Q: The target is the PepSY domain-containing protein from Halovivax, and the binder is a nanobody. Residues are numbered in order along each chain as shown.

Target sequence: MTTTKSRVPTQGVPSVDAATRHAADALESAGYEAIDVSLPHRTRSTWIVPATTAAGRVRVHIDPRSGATRIVDLDE

Starting nanobody, the first baseline: QVQLQESGGGLVQPGGSLRLSCAASGRILSNSAMSWFRQAPGKEREFVATARWSTGRTFYADSVQGRFTVSRDNAKNTVYLQMNSLKPEDTAVYYCAIFQFEDINNPKKYWGQGTQVTVSS

Structure prediction before any mutation:
Amino acid sequence: MTTTKSRVPTQGVPSVDAATRHAADALESAGYEAIDVSLPHRTRSTWIVPATTAAGRVRVHIDPRSGATRIVDLDE
Amino acid sequence: QVQLQESGGGLVQPGGSLRLSCAASGRILSNSAMSWFRQAPGKEREFVATARWSTGRTFYADSVQGRFTVSRDNAKNTVYLQMNSLKPEDTAVYYCAIFQFEDINNPKKYWGQGTQVTVSS
Repeated sequence: MTTTKSRVPTQGVPSVDAATRHAADALESAGYEAIDVSLPHRTRSTWIVPATTAAGRVRVHIDPRSGATRIVDLDE
Repeated sequence: QVQLQESGGGLVQPGGSLRLSCAASGRILSNSAMSWFRQAPGKEREFVATARWSTGRTFYADSVQGRFTVSRDNAKNTVYLQMNSLKPEDTAVYYCAIFQFEDINNPKKYWGQGTQVTVSS
């Protein structure tokens, strides 16, 4: 049933470990400090990754296919 | 632009107390966080405590929880760090920082010059 593919895999976030790393990288690139990422959850369309930072609590939403991120401030 | 001026550092014996102040000048956005960080010689800078500007919500590093209290005086644009039960391990340069969230994906950060705290008998 499974066929062998020679293509490089698409850019994606396929796992909890990948989502954790991706969220930490996104927060660091945005300029957040003292980042502590919590366990990601997967919805049908999105990784939801809670985190704490020096500036308070945030949630990172990640598109699992493209890797695109959106940061939500939970302490505003 | 925001400028930060720290004060209150000094030499204190173990078990003693100090209060640090961080006065901000310039415009502070309502969606801002004012934080304390510290850096000991040979170590990376570490987070200590934060107060959110408009809500007053606070956050602490585990190593200082229960001993340090951050508070704010919005009328004076000032944040305080009350440090009790000080230990030699608290010796560091303490920095005040402000995060302004005009863009949550790219917060603006401003840093003070630091104030030395030395806990030694």

A: The structures, and every change in binding described here, come from a structure prediction model's view of each variant's interface; none of it is measured.

Q: Trial 1 makes two mutations in CDR3: phenylalanine in place of Asn105 and serine in place of Lys109. What do the old residues do?

A: Asn105 only grazes the target's Ala30, Arg70 and Ile71. Lys109 does much more: its side chain hydrogen-bonds to the backbone of the target's Gly31, packs against that residue, and forms a salt bridge with the target's Glu33. The double mutant is far less likely to bind, by the model, so the baseline stays. Neither new side chain is placed reliably. Serine cannot supply the positive charge that faces Glu33, which may contribute, but the trial doesn't separate the two mutations.

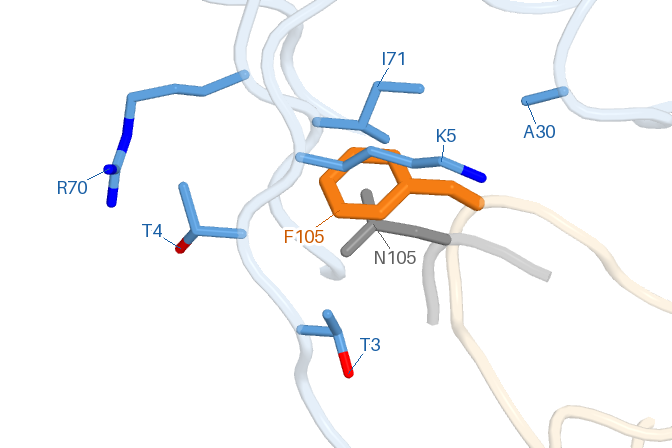
Phenylalanine in place of Asn105, near the target's Ala30, Arg70 and Ile71, with the old side chain in gray, the new one in orange and the target's residues in blue. Throughout, dashed lines are the polar contacts of just the one model drawn; the text counts only contacts that most of the models share.

Q: Trial 2 moves to CDR2, with tyrosine in place of Arg52. What is at stake there?

A: Arg52 hydrogen-bonds to the backbone of the target's Ala55, forms a salt bridge with its Asp73 and packs against its Asp75. With tyrosine, predicted affinity is much lower, and the baseline is kept. The model no longer settles on a dependable position for residue 52. A likely reason is charge: tyrosine is large enough to make contacts, but it is neutral and cannot pair with Asp73.

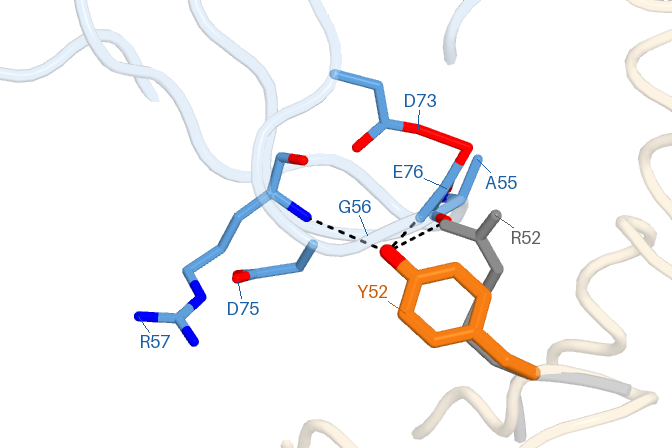
Tyrosine in place of Arg52, with the target's Ala55, Asp73, Asp75 and Glu76 among the residues drawn.

Q: Trial 3 puts isoleucine in place of Phe101, in CDR3. Does the ring matter?

A: Phe101 packs against the target's Tyr32 and Ala55. The swap leaves predicted binding about where it was, so the baseline doesn't change. Isoleucine makes only light contact with Tyr32, Ala55 and Asp73, while the binder's Lys109 now also packs against the target's Glu33. The even result suggests that an aromatic ring is not essential here.

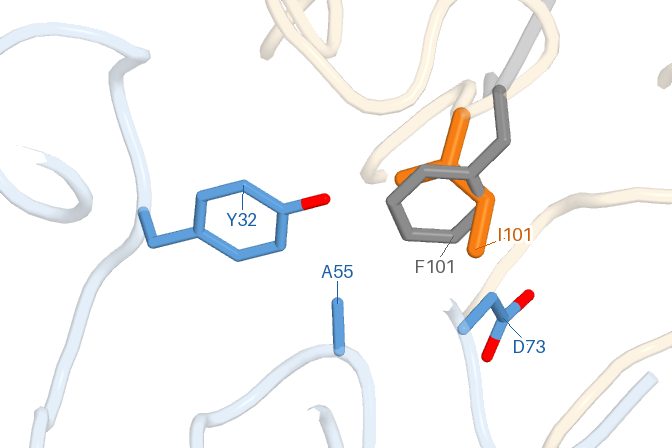
Isoleucine in place of Phe101, beside the target's Tyr32, Ala55 and Asp73.

Q: Trial 4 pairs arginine in place of Asn31, in CDR1, with tyrosine in place of Thr50, in CDR2. What do they replace?

A: Asn31 hydrogen-bonds to the target's Asp73. Thr50 hydrogen-bonds to the backbone of the target's Ala54 and packs against that residue. The double mutant is a better predicted binder and becomes the new baseline. Arg31 forms salt bridges with Asp73 and Glu76, and Tyr50 packs against Ala54, Ala55 and Gly56 and hydrogen-bonds to Asp75. Arg52 also gains salt bridges with Asp75 and Glu76, and Ser54 a hydrogen bond to Glu76, although Phe59 loses its packing on Gly56 and Asp75. Added positive charge beside acidic residues probably helps, but the gain can't be divided between the two mutations.

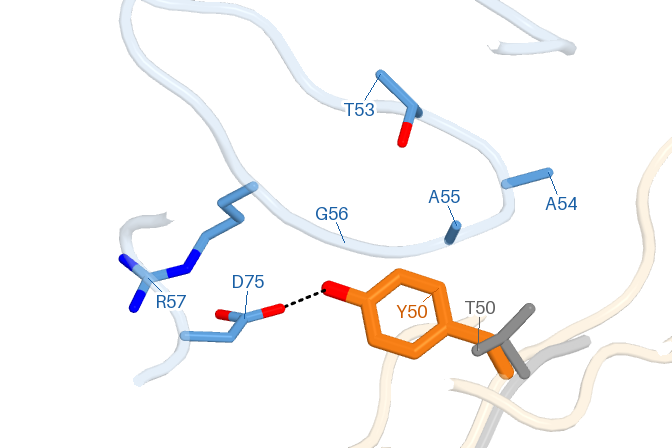
Tyrosine in place of Thr50, with the target's Ala54, Ala55, Gly56 and Asp75 among the residues drawn.

Q: Trial 5 tries tryptophan in place of Phe99, in CDR3. Is there room for a bigger ring?

A: Phe99 packs against the target's Glu33, Ala54 and Ala55. Tryptophan is neither better nor worse to any meaningful degree, by the model, and the baseline stands. Trp99 packs against Tyr32, Glu33 and Ala55, while Ser35 loses its hydrogen bond to the backbone of Ala54. Both residues are large and aromatic, which may be why the exchange is tolerated.

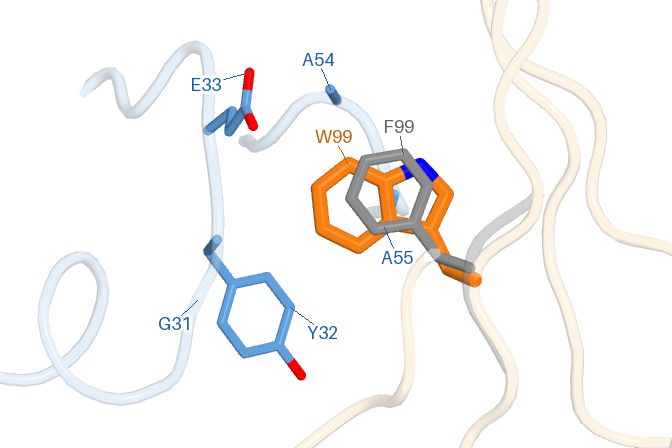
Tryptophan in place of Phe99, near the target's Tyr32, Glu33, Ala54 and Ala55.

Q: Trial 6 combines leucine in place of Ser54, in CDR2, with serine in place of Phe101, in CDR3. What could change?

A: Ser54 hydrogen-bonds to the target's Glu76, and Phe101 packs against Tyr32 and Ala55. Together the mutations give a far poorer predicted binder, and the baseline remains. Leu54 just reaches Glu76, and Ser101 holds no lasting contact with the target. Nearby, Tyr50 loses its hydrogen bond to Asp75 and its packing on Ala55. Serine is probably too small and polar to replace phenylalanine's packing, but the leucine may be equally to blame.

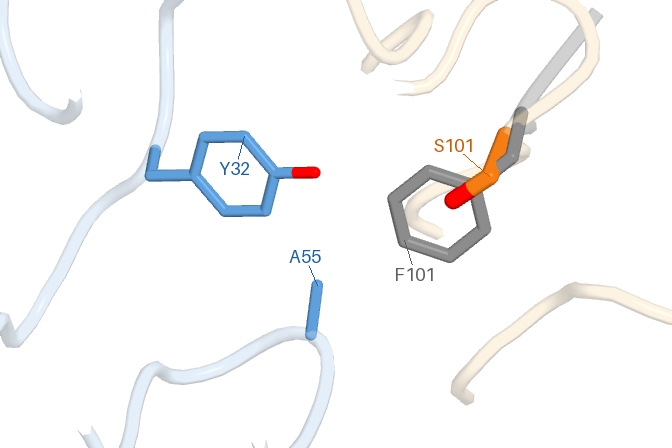
Serine in place of Phe101, beside the target's Tyr32 and Ala55.

Q: Trial 7 places tryptophan in place of Ser30, in CDR1, and asparagine in place of Tyr50, in CDR2. How do the old contacts compare?

A: They are very unequal. Ser30 sits at the fringe, close to the target's Glu76, while Tyr50 packs against Ala54, Ala55 and Gly56 and hydrogen-bonds to Asp75. The pair is much less likely to bind, by the model, and isn't carried forward. Trp30 still makes only slight contact with Glu76. Asn50 keeps a hydrogen bond to the backbone of Ala54 but none of the packing, perhaps because it is smaller and lacks the ring. The trial doesn't rule out harm from Trp30.

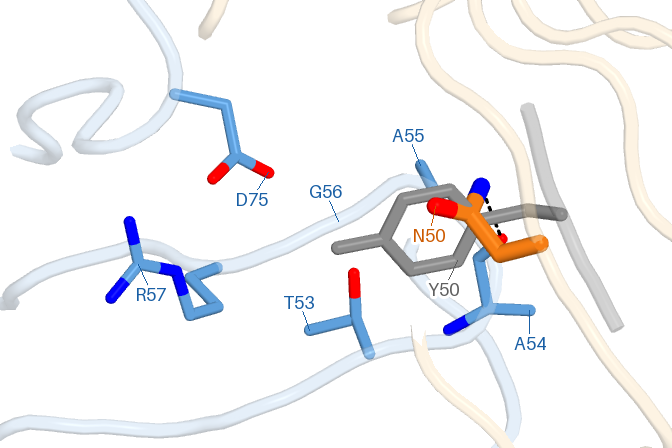
Asparagine in place of Tyr50, with the target's Ala54, Ala55, Gly56 and Asp75 among the residues drawn.

Q: Trial 8 reverses a charge in CDR2: glutamate in place of the binder's Arg57. What surrounds it?

A: Both signs. The binder's Arg57 forms a salt bridge with the target's Asp75 but also lies close to the target's own Arg57, a like charge. Glutamate makes a poorer predicted binder, and the baseline holds. Glu57 does pair with the target's Arg57, but it now sits near Asp75 with the same charge, and Tyr50 loses its hydrogen bond to Asp75. Repulsion from Asp75 plausibly outweighs the new salt bridge.

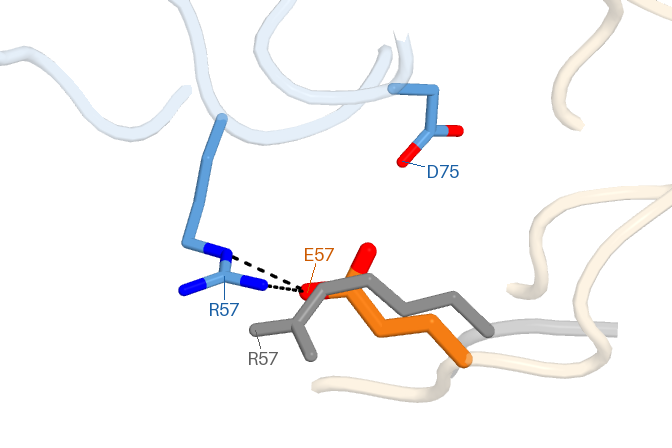
Glutamate in place of the binder's Arg57, beside the target's Arg57 and Asp75.

Q: Trial 9 returns to CDR2 with glycine in place of Arg52. What does Arg52 touch in this baseline?

A: It forms salt bridges with the target's Asp73, Asp75 and Glu76, and packs against Asp75. Glycine lowers predicted affinity greatly, so Arg52 stays. The model gives no trustworthy placement at this position. Glycine has no side chain, so it can offer neither charge nor packing to the acidic group.

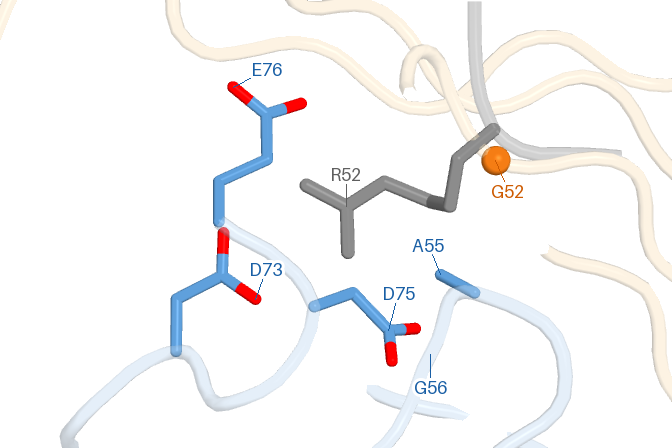
Glycine in place of Arg52, laid onto the earlier design's pose, with the target's Asp73, Asp75 and Glu76 among the residues drawn.

Q: Trial 10 is gentler at the same position: lysine in place of Arg52. Is any positive charge enough?

A: The baseline arginine pairs with all three acidic residues, Asp73, Asp75 and Glu76. Lysine is less likely to bind, by the model, though the drop is smaller than with glycine; the baseline is unchanged. Lys52 keeps the salt bridge with Asp73, packs against Asp75 and hydrogen-bonds to the backbone of Ala55, but it no longer pairs with Asp75 or Glu76. Positive charge appears to help, with arginine serving this acidic cluster better.

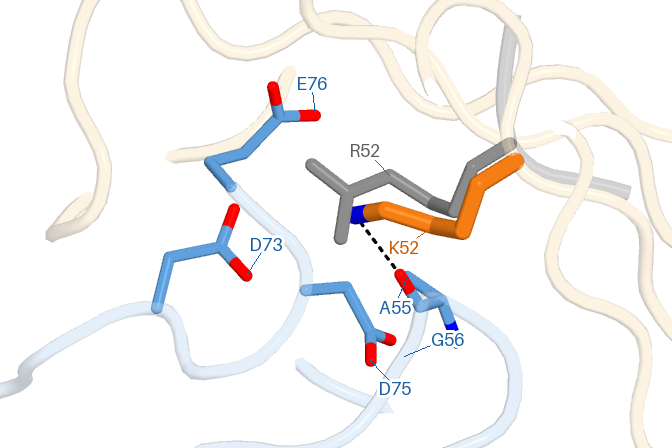
Lysine in place of Arg52, with the target's Ala55, Asp73, Asp75 and Glu76 among the residues drawn.

Q: Trial 11 tests methionine in place of Asn105, in CDR3. Could a longer, greasier side chain find something to hold?

A: Asn105 has only faint contact with the target's Ala30 and Ile71. Methionine does pack against Arg70 and Ile71, yet predicted binding is essentially level, and the baseline is retained. The contacts alone don't explain why the added packing brings no benefit.

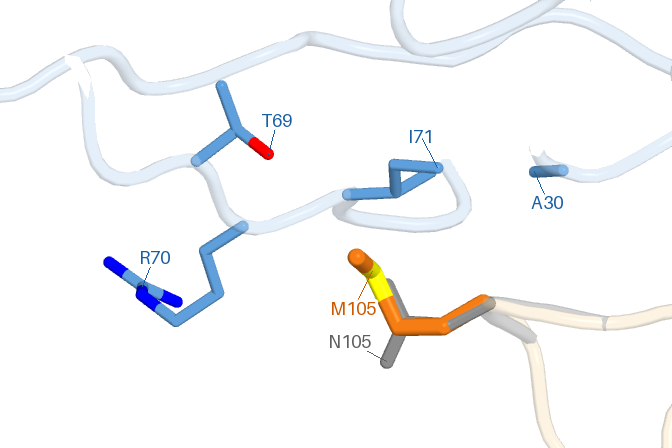
Methionine in place of Asn105, near the target's Ala30, Arg70 and Ile71.

Q: Trial 12 puts valine in place of Arg31, in CDR1. What would be given up?

A: Salt bridges with the target's Asp73 and Glu76, and packing against Glu76. The variant is a far poorer predicted binder, and the baseline keeps Arg31. Val31 has no position the model commits to. Valine is uncharged, so it cannot replace the pairing with these acidic residues, which is the likeliest reason.

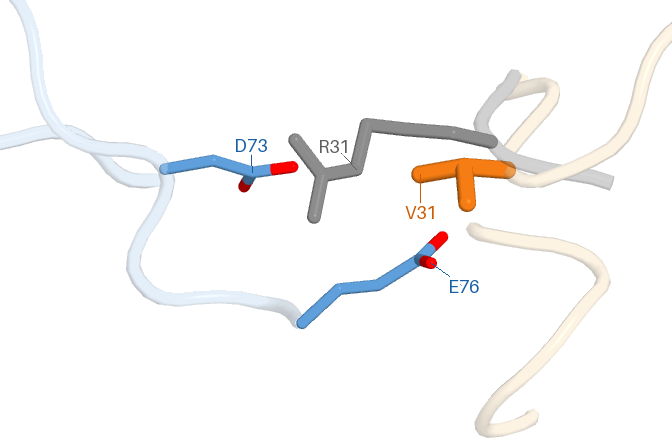
Valine in place of Arg31, laid onto the earlier design's pose, with the target's Asp73 and Glu76.

Q: Trial 13 tests Tyr50 by itself, with isoleucine in its place. Can a greasy side chain without a ring do the job?

A: Tyr50 packs against the target's Ala54, Ala55 and Gly56 and hydrogen-bonds to Asp75. Predicted affinity falls sharply with isoleucine, and the baseline stays put. Ile50 still packs against the two alanines but loses Gly56 and the hydrogen bond. The binder's Arg57 and Phe99 also lose some of their packing. Isoleucine has neither the reach nor the polar group of tyrosine, which probably matters beside Asp75.

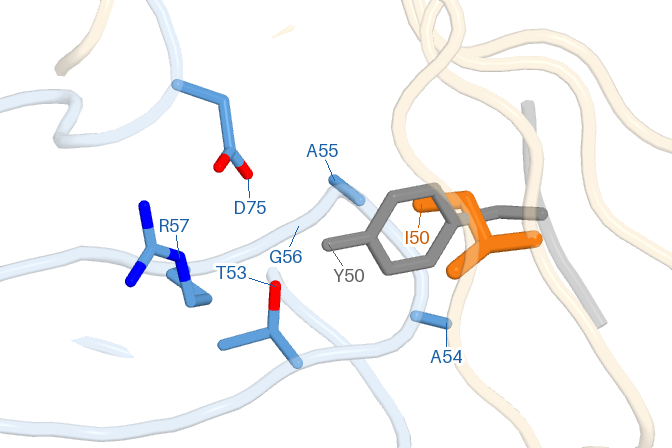
Isoleucine in place of Tyr50, with the target's Ala54, Ala55, Gly56 and Asp75 among the residues drawn.

Q: Trial 14 makes a small polar exchange in CDR1: asparagine in place of Ser32. Does it have a partner?

A: Hardly. Ser32 makes only marginal contact with the target's Glu76. The model sees practically no difference in binding, and the baseline continues. Asn32 holds no stable contact, while Thr55 gains a hydrogen bond to the backbone of the target's Asp75. With so little contact to begin with, the position probably has little influence.

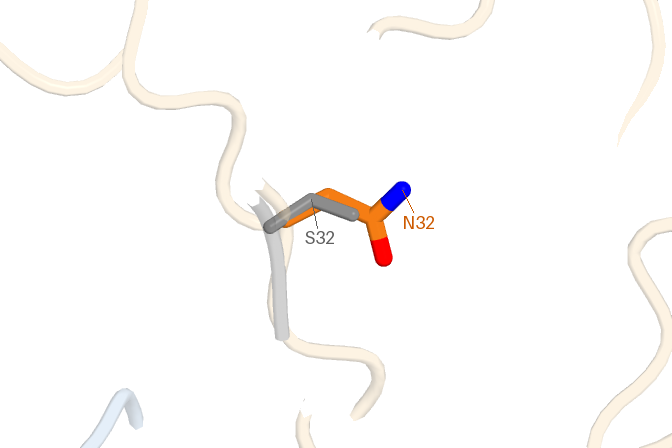
Asparagine in place of Ser32, with no target residue close enough to be drawn.

Q: Trial 15 goes back to CDR3 with leucine in place of Phe101. How does it compare?

A: Phe101 packs against the target's Tyr32 and Ala55. Leucine is more likely to bind, by the model, and this variant becomes the baseline. Leu101 packs against the same two residues, while Tyr50 loses its packing on Ala55. Leucine's hydrophobic character suits the site, but the contacts don't show why it should beat phenylalanine.

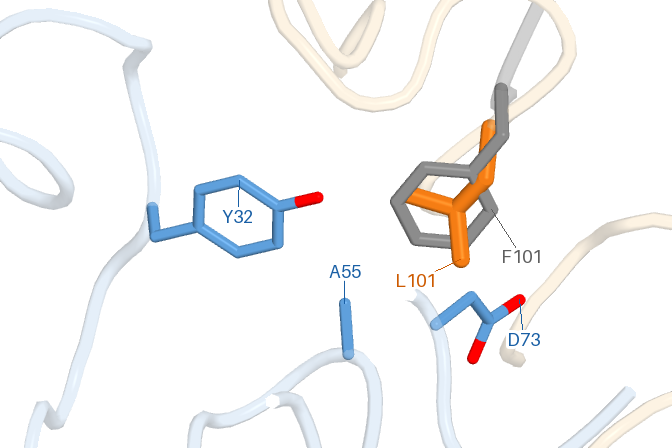
Leucine in place of Phe101, beside the target's Tyr32, Ala55 and Asp73.

Q: Trial 16 joins glutamate in place of Thr55, in CDR2, to leucine in place of Ile104, in CDR3. What do the old residues contribute?

A: Thr55 has slight contact with the target's Asp75 and Glu76. Ile104 packs against Ile71 and Asp73, and its backbone hydrogen-bonds to Tyr32. The combination is a much poorer predicted binder, leaving the baseline as it was. Neither new side chain can be located with confidence. Glutamate brings negative charge towards two acidic residues, a plausible cause, but the effect of Leu104 is not isolated.

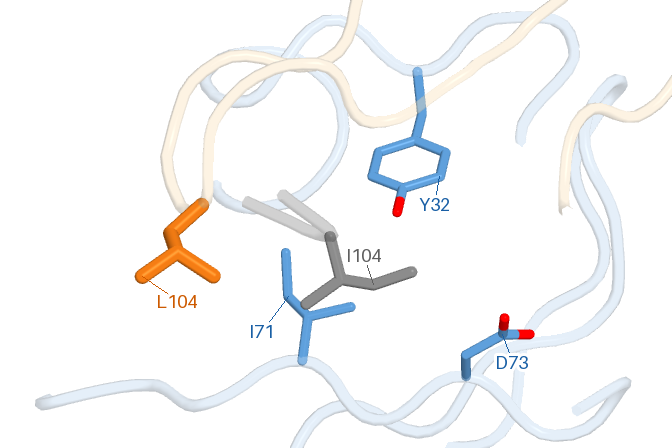
Leucine in place of Ile104, laid onto the earlier design's pose, with the target's Tyr32, Ile71 and Asp73.

Q: Trial 17 sets asparagine in place of Ser35, in CDR1. Both are polar, so does the hydrogen bond survive?

A: It does. Ser35 hydrogen-bonds to the backbone of the target's Ala54; Asn35 does the same and also packs against that residue. Even so, predicted affinity is far lower, and the baseline keeps serine. The listed contacts don't account for the loss. Asparagine's greater size may be hard to fit here, but that is only an inference.

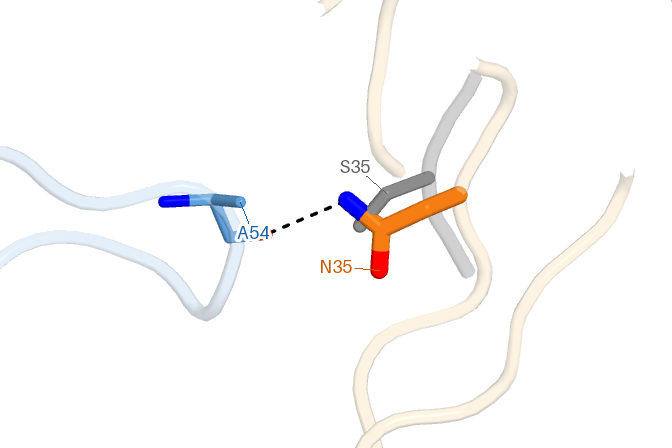
Asparagine in place of Ser35, beside the target's Ala54.

Q: Trial 18 restores the starting residue at one position, asparagine in place of Arg31, and adds tyrosine in place of Ile104. What do the current residues hold?

A: In this baseline Arg31 forms a salt bridge with the target's Asp73 and packs against Glu76. Ile104 packs against Ile71 and Asp73, with its backbone hydrogen-bonded to Tyr32. The double mutant is far less likely to bind, by the model, and is set aside. Both new side chains lack a reliable placement. Asparagine gives up the positive charge, and tyrosine is much bulkier than isoleucine; either could matter, and the trial can't say which does.

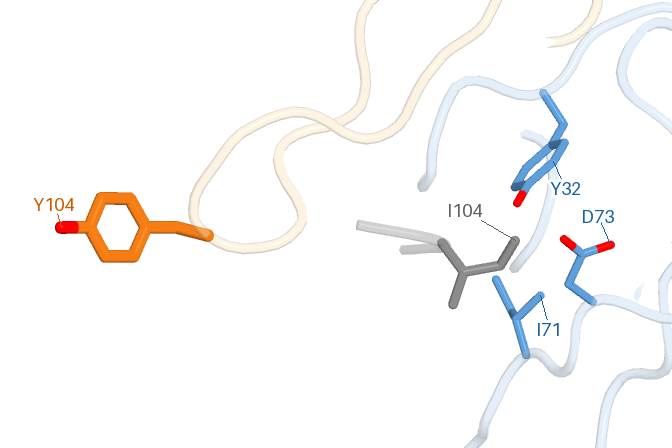
Tyrosine in place of Ile104, laid onto the earlier design's pose, with the target's Tyr32, Ile71 and Asp73.

Q: Trial 19 uses proline in place of Arg31, in CDR1, and aspartate in place of Asn105, in CDR3. What happens to the acidic contacts?

A: Arg31 starts with its salt bridge to the target's Asp73 and its packing on Glu76, while Asn105 lightly touches Ala30 and Ile71. This pair is a drastically poorer predicted binder, and the baseline is not replaced. The whole predicted pose shifts, neither new residue keeps a steady contact, and Lys109 no longer packs against Glu33. Losing the positive charge at position 31 is a probable factor, though Asp105 may add to the damage.

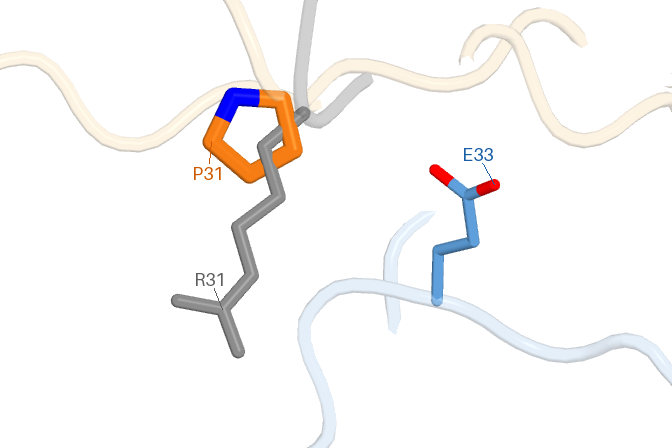
Proline in place of Arg31, with the old binder laid onto the new pose and the target's Glu33 drawn.

Q: Which design stands at the end?

A: The one from trial 15, carrying Arg31, Tyr50 and Leu101. It is a far better predicted binder than the starting nanobody.

Final nanobody: QVQLQESGGGLVQPGGSLRLSCAASGRILSRSAMSWFRQAPGKEREFVAYARWSTGRTFYADSVQGRFTVSRDNAKNTVYLQMNSLKPEDTAVYYCAIFQLEDINNPKKYWGQGTQVTVSS

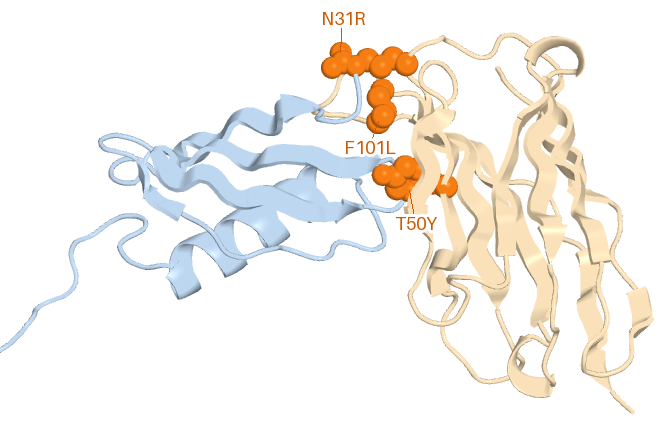
The whole final complex, with the target in pale blue, the binder in pale orange and the side chains that differ from the start as orange spheres.

Q: What, then, does this target want from a binder?

A: The predictions favor positive charge facing the target's acidic patch of Asp73, Asp75 and Glu76. Arginine is the best residue tried at position 52: lysine is worse, and tyrosine and glycine are much worse. Arginine is also favored at 31, where valine alone is very damaging; asparagine and proline fail there too, but alongside other mutations. At the binder's position 57, arginine is preferred to glutamate, despite the target's own Arg57 nearby.

Beside that patch, position 50 favors tyrosine, which combines packing with a hydrogen bond to Asp75. Isoleucine alone loses heavily, and asparagine does so in a pair. Position 35 favors a small serine over asparagine.

In CDR3, the surface around Tyr32 and Ala55 favors hydrophobic side chains. Leucine is the best tried at 101, with isoleucine about level with phenylalanine in the starting design, while serine fails in a pair. At 99, phenylalanine and tryptophan do equally well. Keeping Ile104 and Lys109 looks prudent, but their replacements were only tested in pairs.

Positions 32 and 105 look less demanding, since asparagine at 32 and methionine at 105 change little. What to avoid is losing positive charge near the acidic patch or adding negative charge there; the evidence is direct at 57 and only suggestive at 55. More contact isn't a sure guide either: Met105 and Asn35 both gain packing without a predicted benefit.